Editing a nanobody against a DUF3467 domain-containing protein

The starting design was a 117-residue nanobody (VHH) modelled against a DUF3467 domain-containing protein from the Bacteroidota/Chlorobiota group. Every structure here was computed, and every verdict on binding came from a prediction about the interface, not a measurement. Residues are numbered sequentially along each chain, not by an antibody scheme.

Target sequence, possibly one domain of the protein: MTLIEAERHENIVTVTTDTKKRMYAVIHLAVPAGFDPSDFDLTRVGAQSWTLTFDDATTAHRFKRLMDEAERLVAQESSKVAP

Starting design: EVQLVESGGGLVQPGGSLRLSCAASGGTSSSGFMGWFRQAPGKEREFVAAIWVLEGLTAYADSVKGRFTISADNSKNTAYLQMNSLKPEDTAVYYCAKKRPGSPPDWGQGTLVTVSS

Predicted structure:
């Protein structure tokens, strides 16, 4: 089950989350990592999907890596369920 | 060209409240973000709160969550920051920012908030 899905095309990352609350968490995670709201455009493209547009592809790639790491951590937490 | 004017700063005791306002003029688009950043002496500017009215999202820094509330009045092109339960560590110059899609952010001149007994 993918809780945070992020797809990058050039300077744009499309983020889809399992809930809107998780999108709040995505923004909350991104800010201390150096992706504050002054550095990107955010547009809703679906019920739980948003595009983030950055100044350049390098920054977008950095954001995508952050999202992939966040999904790995969430998936890792889910796999810790005891038998 | 968007011009941003902050107001509402001042001196307040710990535990007190202030309400900051940021009035935007020049650009009337409701899309994009409006928000607040702050810079304390000797520190880097840090994010405080943001609102994307059309997207239905708000965001807050951990240090202010539960104490500060951002809101907007689009008919007045104005954003507000209600600051409750103020602490000395909230002392800073508070800057308003507005980011329209496809443009660099616009910044206000800043309003000083001092929290001291």
């Amino acid at each position: 089950m993918t809780l945070i899905e992020a797809e990058r095309h050039e300077n744009i990352v499309t983020v889809t989350t399992d809930t809107k609350k998780r999108m709040y968490a995505v923004i909350h995670l991104a800010v201390p990592a150096g992706f504050d709201p002054s550095d990107f455009d955010l547009t809703r493209v679906g019920a739980q999907s948003w595009t983030l547009t950055f100044d350049d592809a390098t920054t977008a790639h950095r954001f995508k890596r952050l999202m992939d790491e966040a999904e790995r951590l969430v998936a890792q937490e889910s796999s810790k369920v005891a038998p | 060209e968007v011009q941003l004017v902050e107001s509402g700063g001042g001196l307040v005791q710990p535990g007190g409240s202030l309400r900051l306002s940021c009035a935007a003029s020049g650009g009337t688009s409701s899309s994009g973000f409006m928000g607040w950043f702050r810079q304390a002496p000797g520190k880097e500017r840090e994010f405080v709160a943001a609102i994307w009215v059309l997207e239905g999202l708000t965001a807050y820094a951990d240090s202010v969550k539960g104490r500060f509330t951002i809101s907007a009045d689009n008919s007045k092109n104005t954003a507000y920051l209600q600051m409750n339960s103020l602490k000395p560590e909230d002392t800073a110059v508070y800057y308003c920012a507005k980011k329209r899609p496809g443009s660099p952010p616009d910044w206000g001149q800043g309003t000083l908030v001092t929290v001291s007994s």

The nanobody sat across two helical stretches and a strand of the target. The binder's Phe33 in CDR1, Ala50 in CDR2, and framework Phe37 and Phe47 gathered around the target's Val31, Asp36, Pro37 and Ser38. Also in CDR2, Trp52, Glu55 and Leu57 covered a largely hydrophobic surface that included the target's Tyr24, Ile27, Phe40, Leu42 and Trp50. CDR3 met the target's Asp41 through a salt bridge from Lys99 and a hydrogen bond from the backbone of Gly102. This design was the current lead at the outset.

Trial 1 scored G102V with P105R, both in CDR3, against the current lead, and predicted binding was judged worse. The binder's Gly102 had bonded to the target's Asp41, and Pro105 had rested against the target's Ser38. The variant could not be placed reliably, so its contacts were unknown. Replacing a flexible glycine and a rigid proline together may have reshaped the loop.

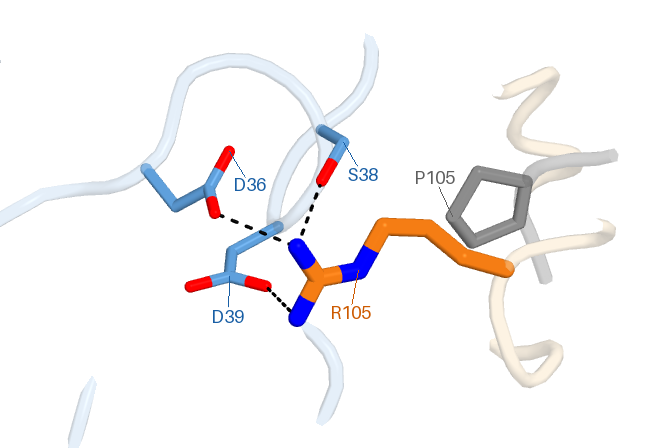
P105R near the target's Asp36, Ser38 and Asp39, with the old side chain in gray, the new one in orange and target residues in blue. Throughout, dashed lines are the polar contacts of just the one model drawn; only those that persist from model to model count as bonds in the text.

In trial 2, the CDR3 combination P101S, G102R and P105L was predicted to reduce affinity. The binder's Pro101 and Gly102 had both met the target's Asp41, while Pro105 had touched Ser38. No dependable model of the complex emerged. Losing two prolines could have loosened the loop, but no edit was tested separately here.

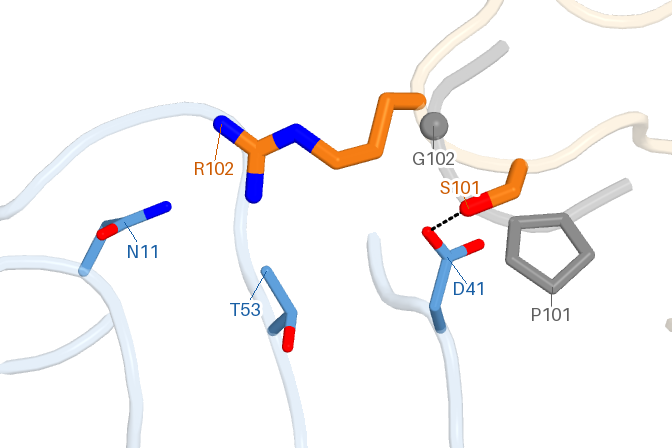
G102R and P101S with the target's Asn11, Asp41 and Thr53.

Trial 3 evaluated A59I in CDR2, and the result was a much tighter predicted binder than the current lead. The binder's Ala59 had only grazed the target's helical Ile27, whereas isoleucine settled against it. The larger hydrophobic side chain probably filled space that alanine had left open. The binder's Leu57 also reached Ile27, and the backbone of Glu55 gained a hydrogen bond to the target's Tyr24. In exchange, Trp52 lost the target's Phe40, and Glu55 lost Leu42 and Thr43. A59I was carried forward.

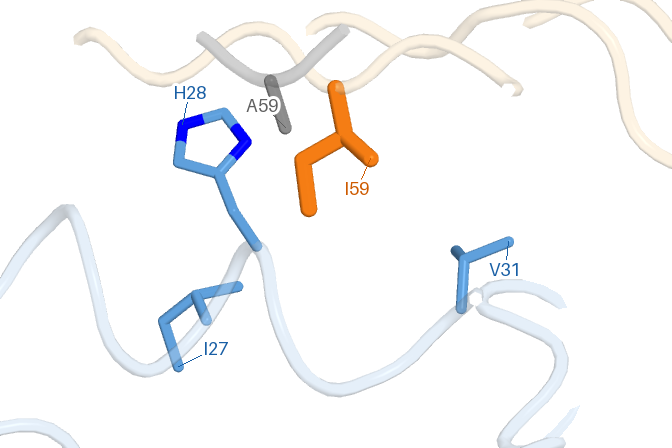
A59I beside the target's Ile27, His28 and Val31.

On the prediction for trial 4, K99L, P101L and P105A in CDR3 would make binding far weaker. The binder's Lys99 had lain along the target's Ser38 and Asp39 and paired with Asp41, with Pro101 also at Asp41 and Pro105 at Ser38. The variant's position on the target was uncertain. Leucine cannot form a salt bridge, a plausible cost on this acidic surface, though both prolines were lost too.

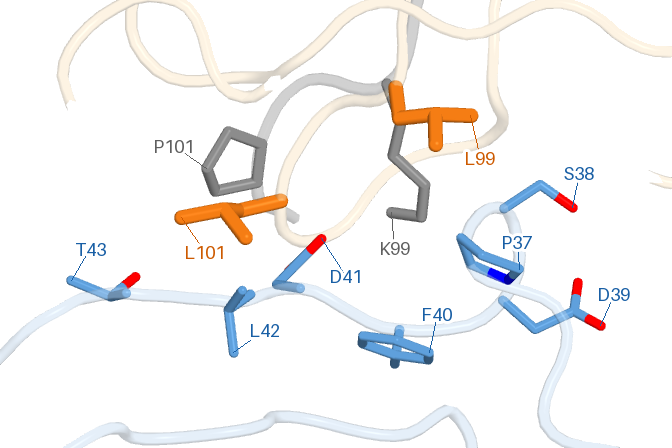
K99L and P101L, overlaid on the earlier design's pose, along the target's Pro37 to Thr43.

When trial 5 introduced E55W into CDR2, binding was predicted to weaken sharply. The binder's Glu55 had touched the target's Trp50 and bonded through its backbone to Tyr24. The tryptophan kept neither contact and lay against the target's Arg44 instead. Elsewhere, the binder's Ile59 picked up His28 and Lys99 picked up Phe40. In this setting, the bulky ring apparently gained too little to offset what was lost.

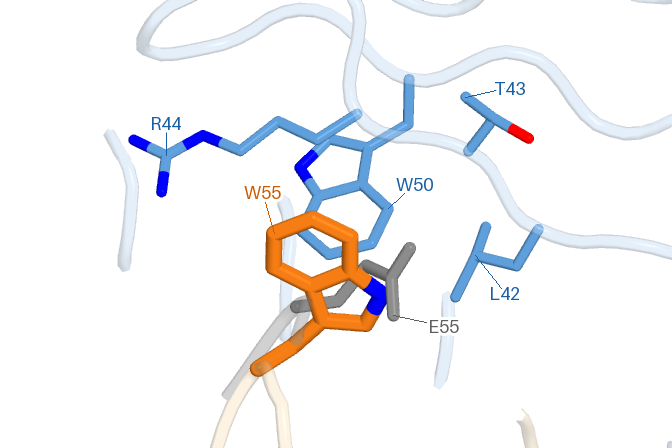
E55W with the target's Leu42, Thr43, Arg44 and Trp50.

In trial 6, the binder with E55W in CDR2 and G102N in CDR3 was predicted to underperform the current lead by a wide margin. The old residues had made backbone hydrogen bonds to the target's Tyr24 and Asp41, respectively, but the new complex was too uncertain to show whether these survived. E55W had already fared poorly on this lead, so the result said little about asparagine.

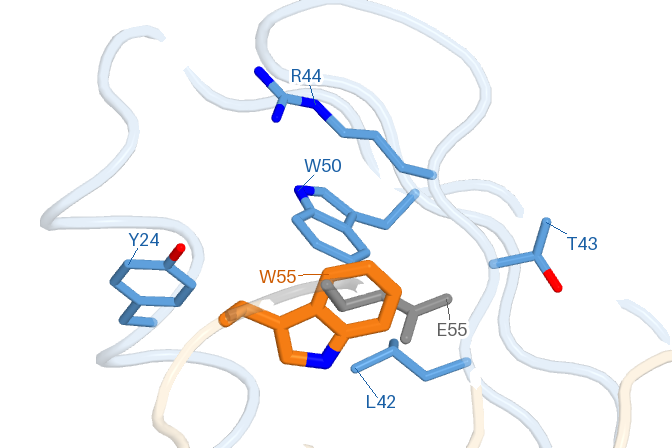
E55W amid the target's Tyr24, Leu42, Arg44 and Trp50.

Trial 7 compared F33M in CDR1 plus G102N in CDR3 with the current lead, and modelled binding was judged better. The binder's Met33 touched the target's Pro37 and Ser38 just as phenylalanine had, and Asn102 kept the backbone bond to Asp41. The gains lay elsewhere: the binder's Trp52 recovered Phe40, and Ile59 reached His28 and Pro37. A flexible methionine may have let the surfaces settle together, but the credit could not be divided between the edits. Both were carried forward.

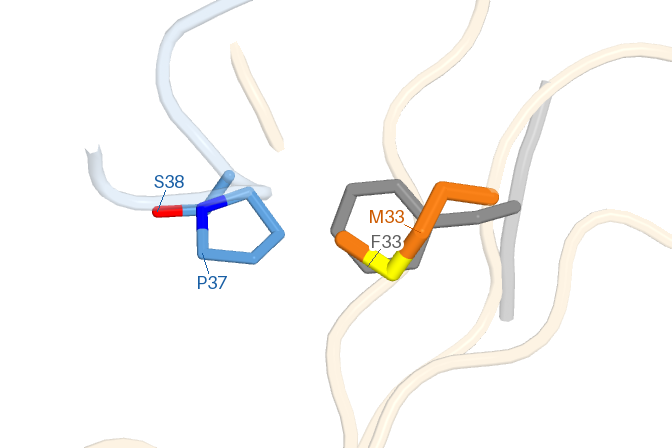
F33M beside the target's Pro37 and Ser38.

In trial 8, E55W alone on the updated lead was an affinity-reducing change in the prediction. This time the binder's tryptophan retained the Tyr24 backbone bond and Trp50 contact that glutamate had made, and it also spread over the target's Leu42, Thr43 and Arg44. The binder's Ile59 gained Ile27 and lost Pro37. These broader contacts did not explain the poorer outcome.

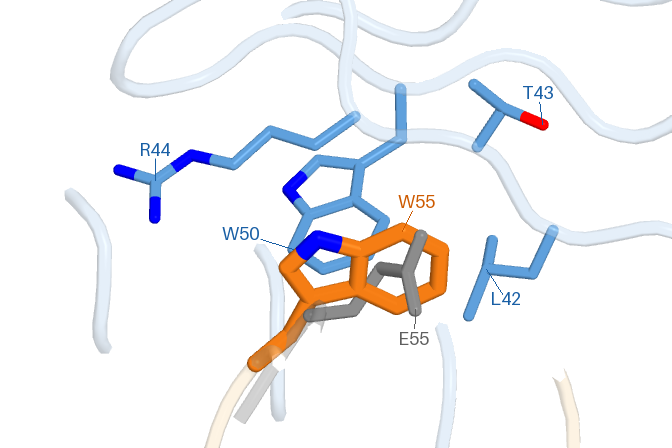
E55W shown with the target's Leu42 to Arg44 and Trp50.

Trial 9 evaluated M33W in CDR1, W52F in CDR2 and P101G in CDR3, which gave a far looser predicted binder. The binder's Met33 and Trp52 had shared the target's Pro37, with Trp52 extending to Phe40 and Leu42, while Pro101 had only brushed Asp41. The variant found no trustworthy placement. Enlarging one side chain and shrinking its neighbor may have spoiled the fit around Pro37, and glycine may have slackened CDR3.

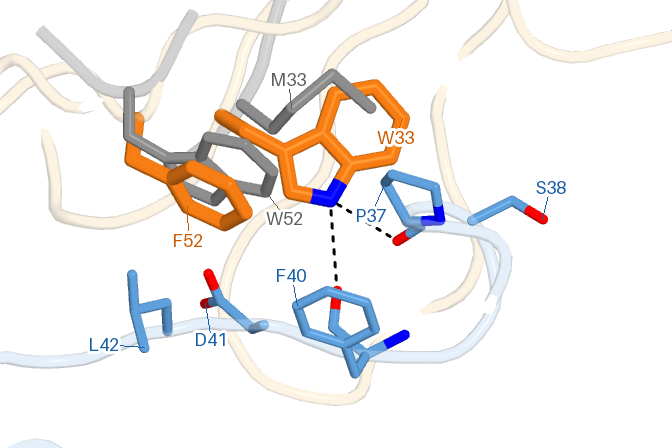
M33W and W52F near the target's Pro37, Ser38, Phe40 and Leu42.

On the prediction for trial 10, I59Y in CDR2 with K99R and P101D in CDR3 would make binding much weaker. The binder's Ile59 had touched the target's His28 and Pro37, Lys99 had paired with Asp41, and Pro101 had lain at the edge of that same aspartate. No reliable new contacts could be read. Tyrosine might have crowded the helix, arginine might have shifted the salt bridge, or the added aspartate might have repelled Asp41.

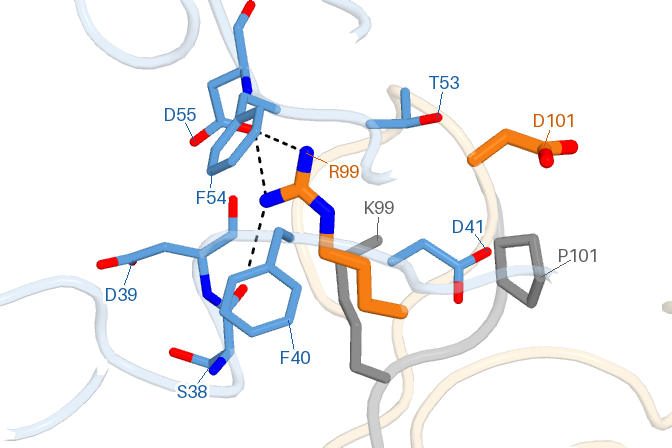
K99R and P101D with the target's Ser38 to Asp41 and Thr53 to Asp55.

With T58S in CDR2 and K99V in CDR3 introduced in trial 11, binding was expected to weaken greatly. The binder's Thr58 had made only marginal contact with the target's His28, while Lys99 had touched Ser38 and paired with Asp41. The variant's binding mode was unresolved. Losing the positive charge seemed the likelier cause, since threonine to serine is a mild substitution, but this remained an inference.

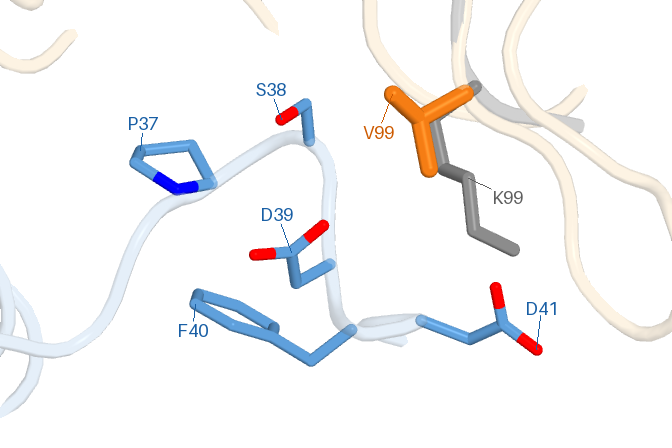
K99V, overlaid on the earlier design's pose, beside the target's Pro37 to Asp41.

In trial 12, the binder with G56L and L57Y in CDR2 and P101L in CDR3 fell far short of the current lead in predicted binding. The binder's Leu57 had nestled against the target's Tyr24 and Ile27, while Gly56 and Pro101 had just skimmed Tyr24 and Asp41, respectively. The model gave no firm arrangement for the variant. Two bulkier residues side by side may have been too much for the space along the helix.

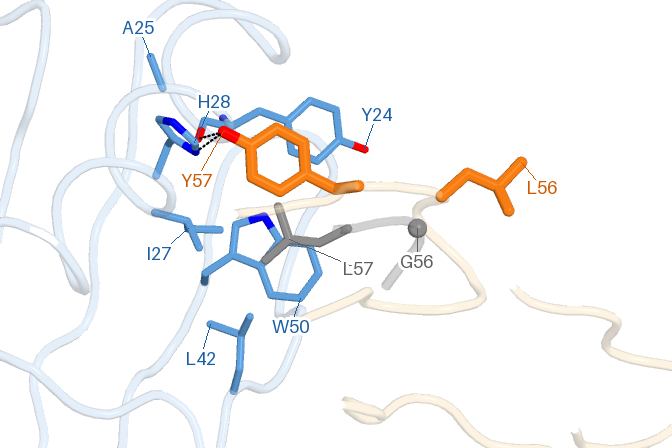
L57Y and G56L near the target's Tyr24, Ile27, His28 and Trp50.

Trial 13 scored V53A and E55W in CDR2, together with R100D in CDR3, against the current lead, and predicted binding was judged better. The binder's Trp55 kept the backbone bond to the target's Tyr24 and the contact with Trp50, and added Leu42, Thr43 and Arg44. The binder's Leu57 also reached Trp50. Position 53 had no consistent target contact before or after, and position 100 remained at the fringe of Asp41.

Tryptophan had made the same contacts in trial 8 and lost, so its contacts alone could not account for the gain. V53A, R100D or both may have helped indirectly, perhaps by changing how the loops sat. All three edits were carried forward.

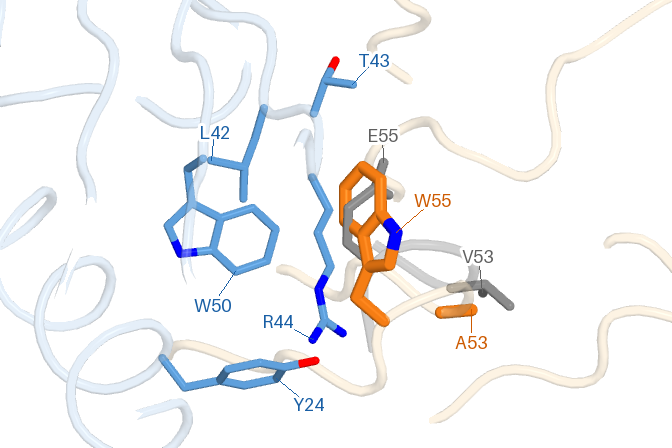
E55W and V53A with the target's Tyr24, Leu42, Thr43, Arg44 and Trp50.

In trial 14, the CDR2 set W55R, L57M and I59L was predicted to reduce affinity severely. The binder's Trp55, Leu57 and Ile59 had together covered the target from Arg44 and Trp50 across to Tyr24, Ile27 and His28. The variant could not be positioned with any certainty. Arginine would have brought a positive charge near the target's Arg44, and the other edits changed hydrophobic shapes that had fitted the helix, so any of them might have contributed.

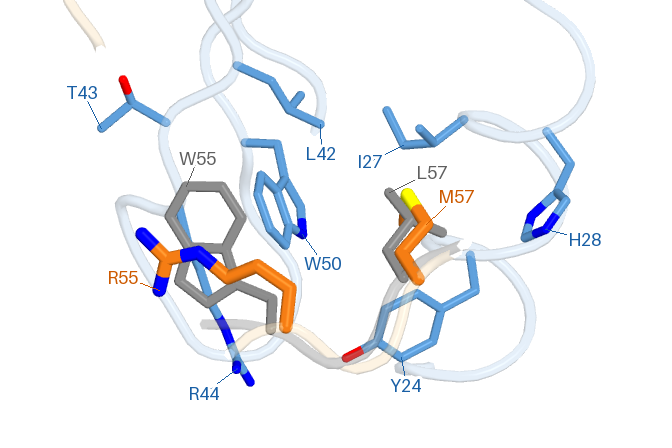
L57M and W55R with the target's Tyr24, Ile27, Leu42, Arg44 and Trp50.

Trial 15 evaluated S31D in CDR1 with L57R and I59V in CDR2, yielding a much looser binder in the prediction. The binder's Ser31 had scarcely reached the target's Leu42, whereas Leu57 had lain against Tyr24, Ile27 and Trp50, and Ile59 against Ile27 and His28. No credible complex was obtained. Placing charges by hydrophobic residues while trimming the side chain at 59 plausibly undermined this patch.

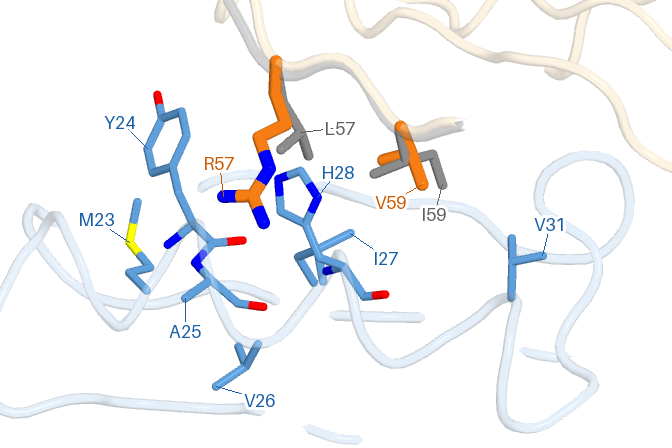
L57R and I59V, overlaid on the earlier design's pose, beside the target's Tyr24, Ile27, His28 and Val31.

On the prediction for trial 16, N102R in CDR3 would leave binding about the same. Like asparagine, the binder's arginine bonded to the target's Asp41 through its backbone, and it formed no salt bridge. A main-chain interaction would explain why such a different side chain was tolerated. The current lead kept Asn102.

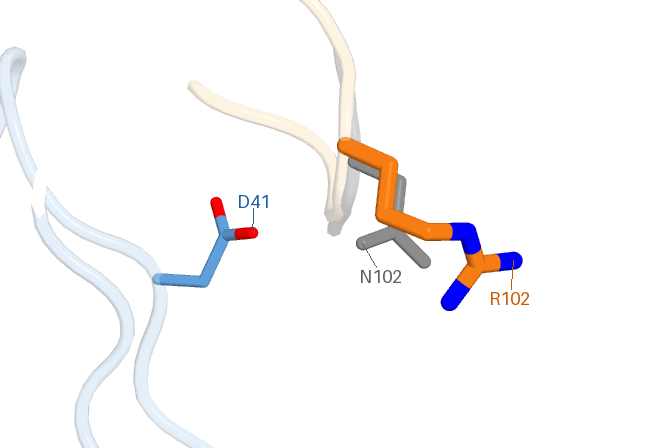
N102R beside the target's Asp41.

When trial 17 introduced N102D at the same position, binding was predicted to weaken sharply. The backbone bond persisted, but the binder's new carboxylate sat close to that of the target's Asp41. Aspartate is nearly the same size and shape as asparagine, so repulsion between like charges was the most likely explanation.

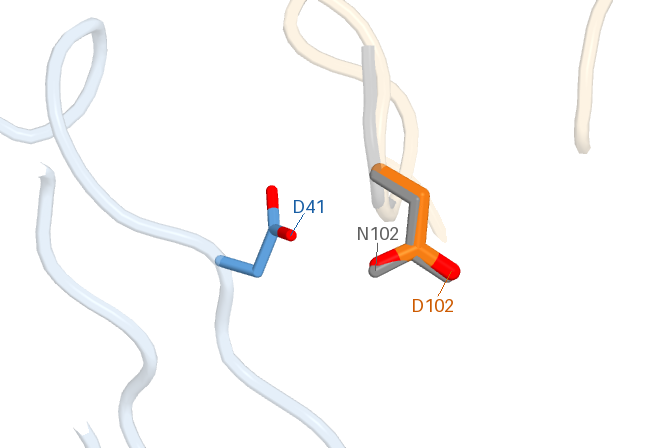
N102D beside the target's Asp41.

In trial 18, the binder with K99R and D100P in CDR3 was predicted to underperform the current lead badly. The binder's Arg99 still touched the target's Ser38 and Phe40, and it added contact with Asp39 and a hydrogen bond to the backbone of Ser38. Its salt bridge, however, moved from the target's Asp41 to the target's Asp55. Pro100 lost aspartate's faint contact with Asp41, while the binder's Met33 lost Pro37 and Leu57 lost Trp50. The longer side chain, the proline or both may have pulled the interface out of register.

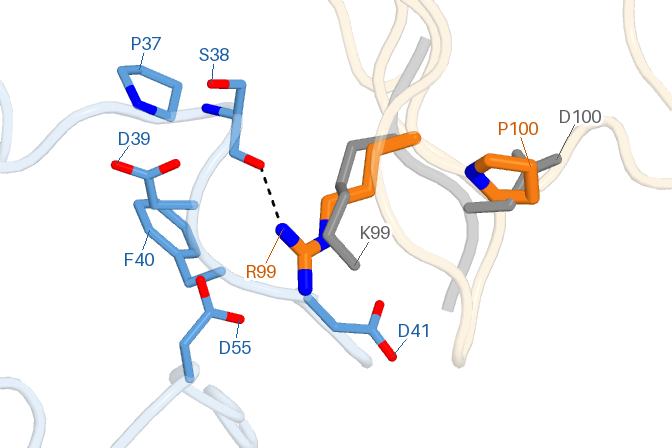
K99R and D100P with the target's Pro37 to Asp41 and Asp55.

The best design overall came from trial 13 and carried F33M, V53A, E55W, A59I, R100D and G102N. Its predicted binding was far better than that of the starting design, and its interface was modelled with confidence. Among its unedited residues, framework Arg45 formed a salt bridge with the target's Asp36, Trp107 touched Ser38, and the backbone of Thr58 bonded to His28.

Final design: EVQLVESGGGLVQPGGSLRLSCAASGGTSSSGMMGWFRQAPGKEREFVAAIWALWGLTIYADSVKGRFTISADNSKNTAYLQMNSLKPEDTAVYYCAKKDPNSPPDWGQGTLVTVSS

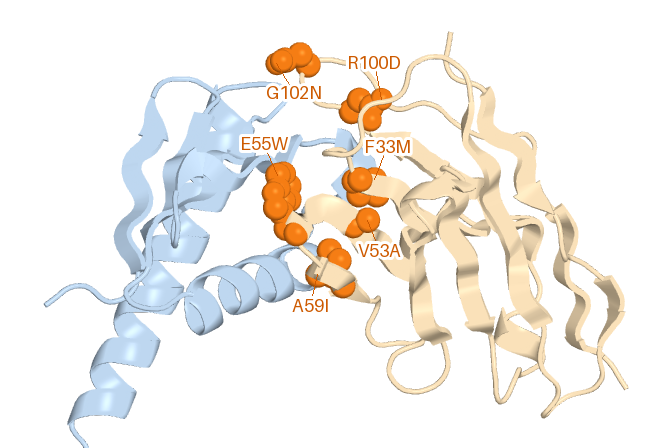
The whole final complex, with the target in pale blue, the binder in pale orange and side chains that differ from the start as orange spheres.

For this target, the predictions favored hydrophobic CDR2 side chains across Tyr24, Ile27, His28, Leu42 and Trp50. Isoleucine at binder position 59 was the clearest single gain, alongside the retained Trp52 and Leu57. Tryptophan at 55 was favored only in the company of Ala53 and Asp100. Around the target's Pro37 and Ser38, the preferred design used Met33, Phe37, Phe47 and Ala50, with Arg45 pairing with the neighboring Asp36.

At the target's Asp41, the predictions favored lysine at binder position 99 and a backbone hydrogen bond from position 102, where asparagine and arginine served about equally. The clearest thing to avoid was a negative charge at 102. Every variant that replaced Lys99, Leu57, Pro101 or Pro105 also fared worse, although each carried other edits, so the predictions supported keeping those residues without showing that any one was indispensable.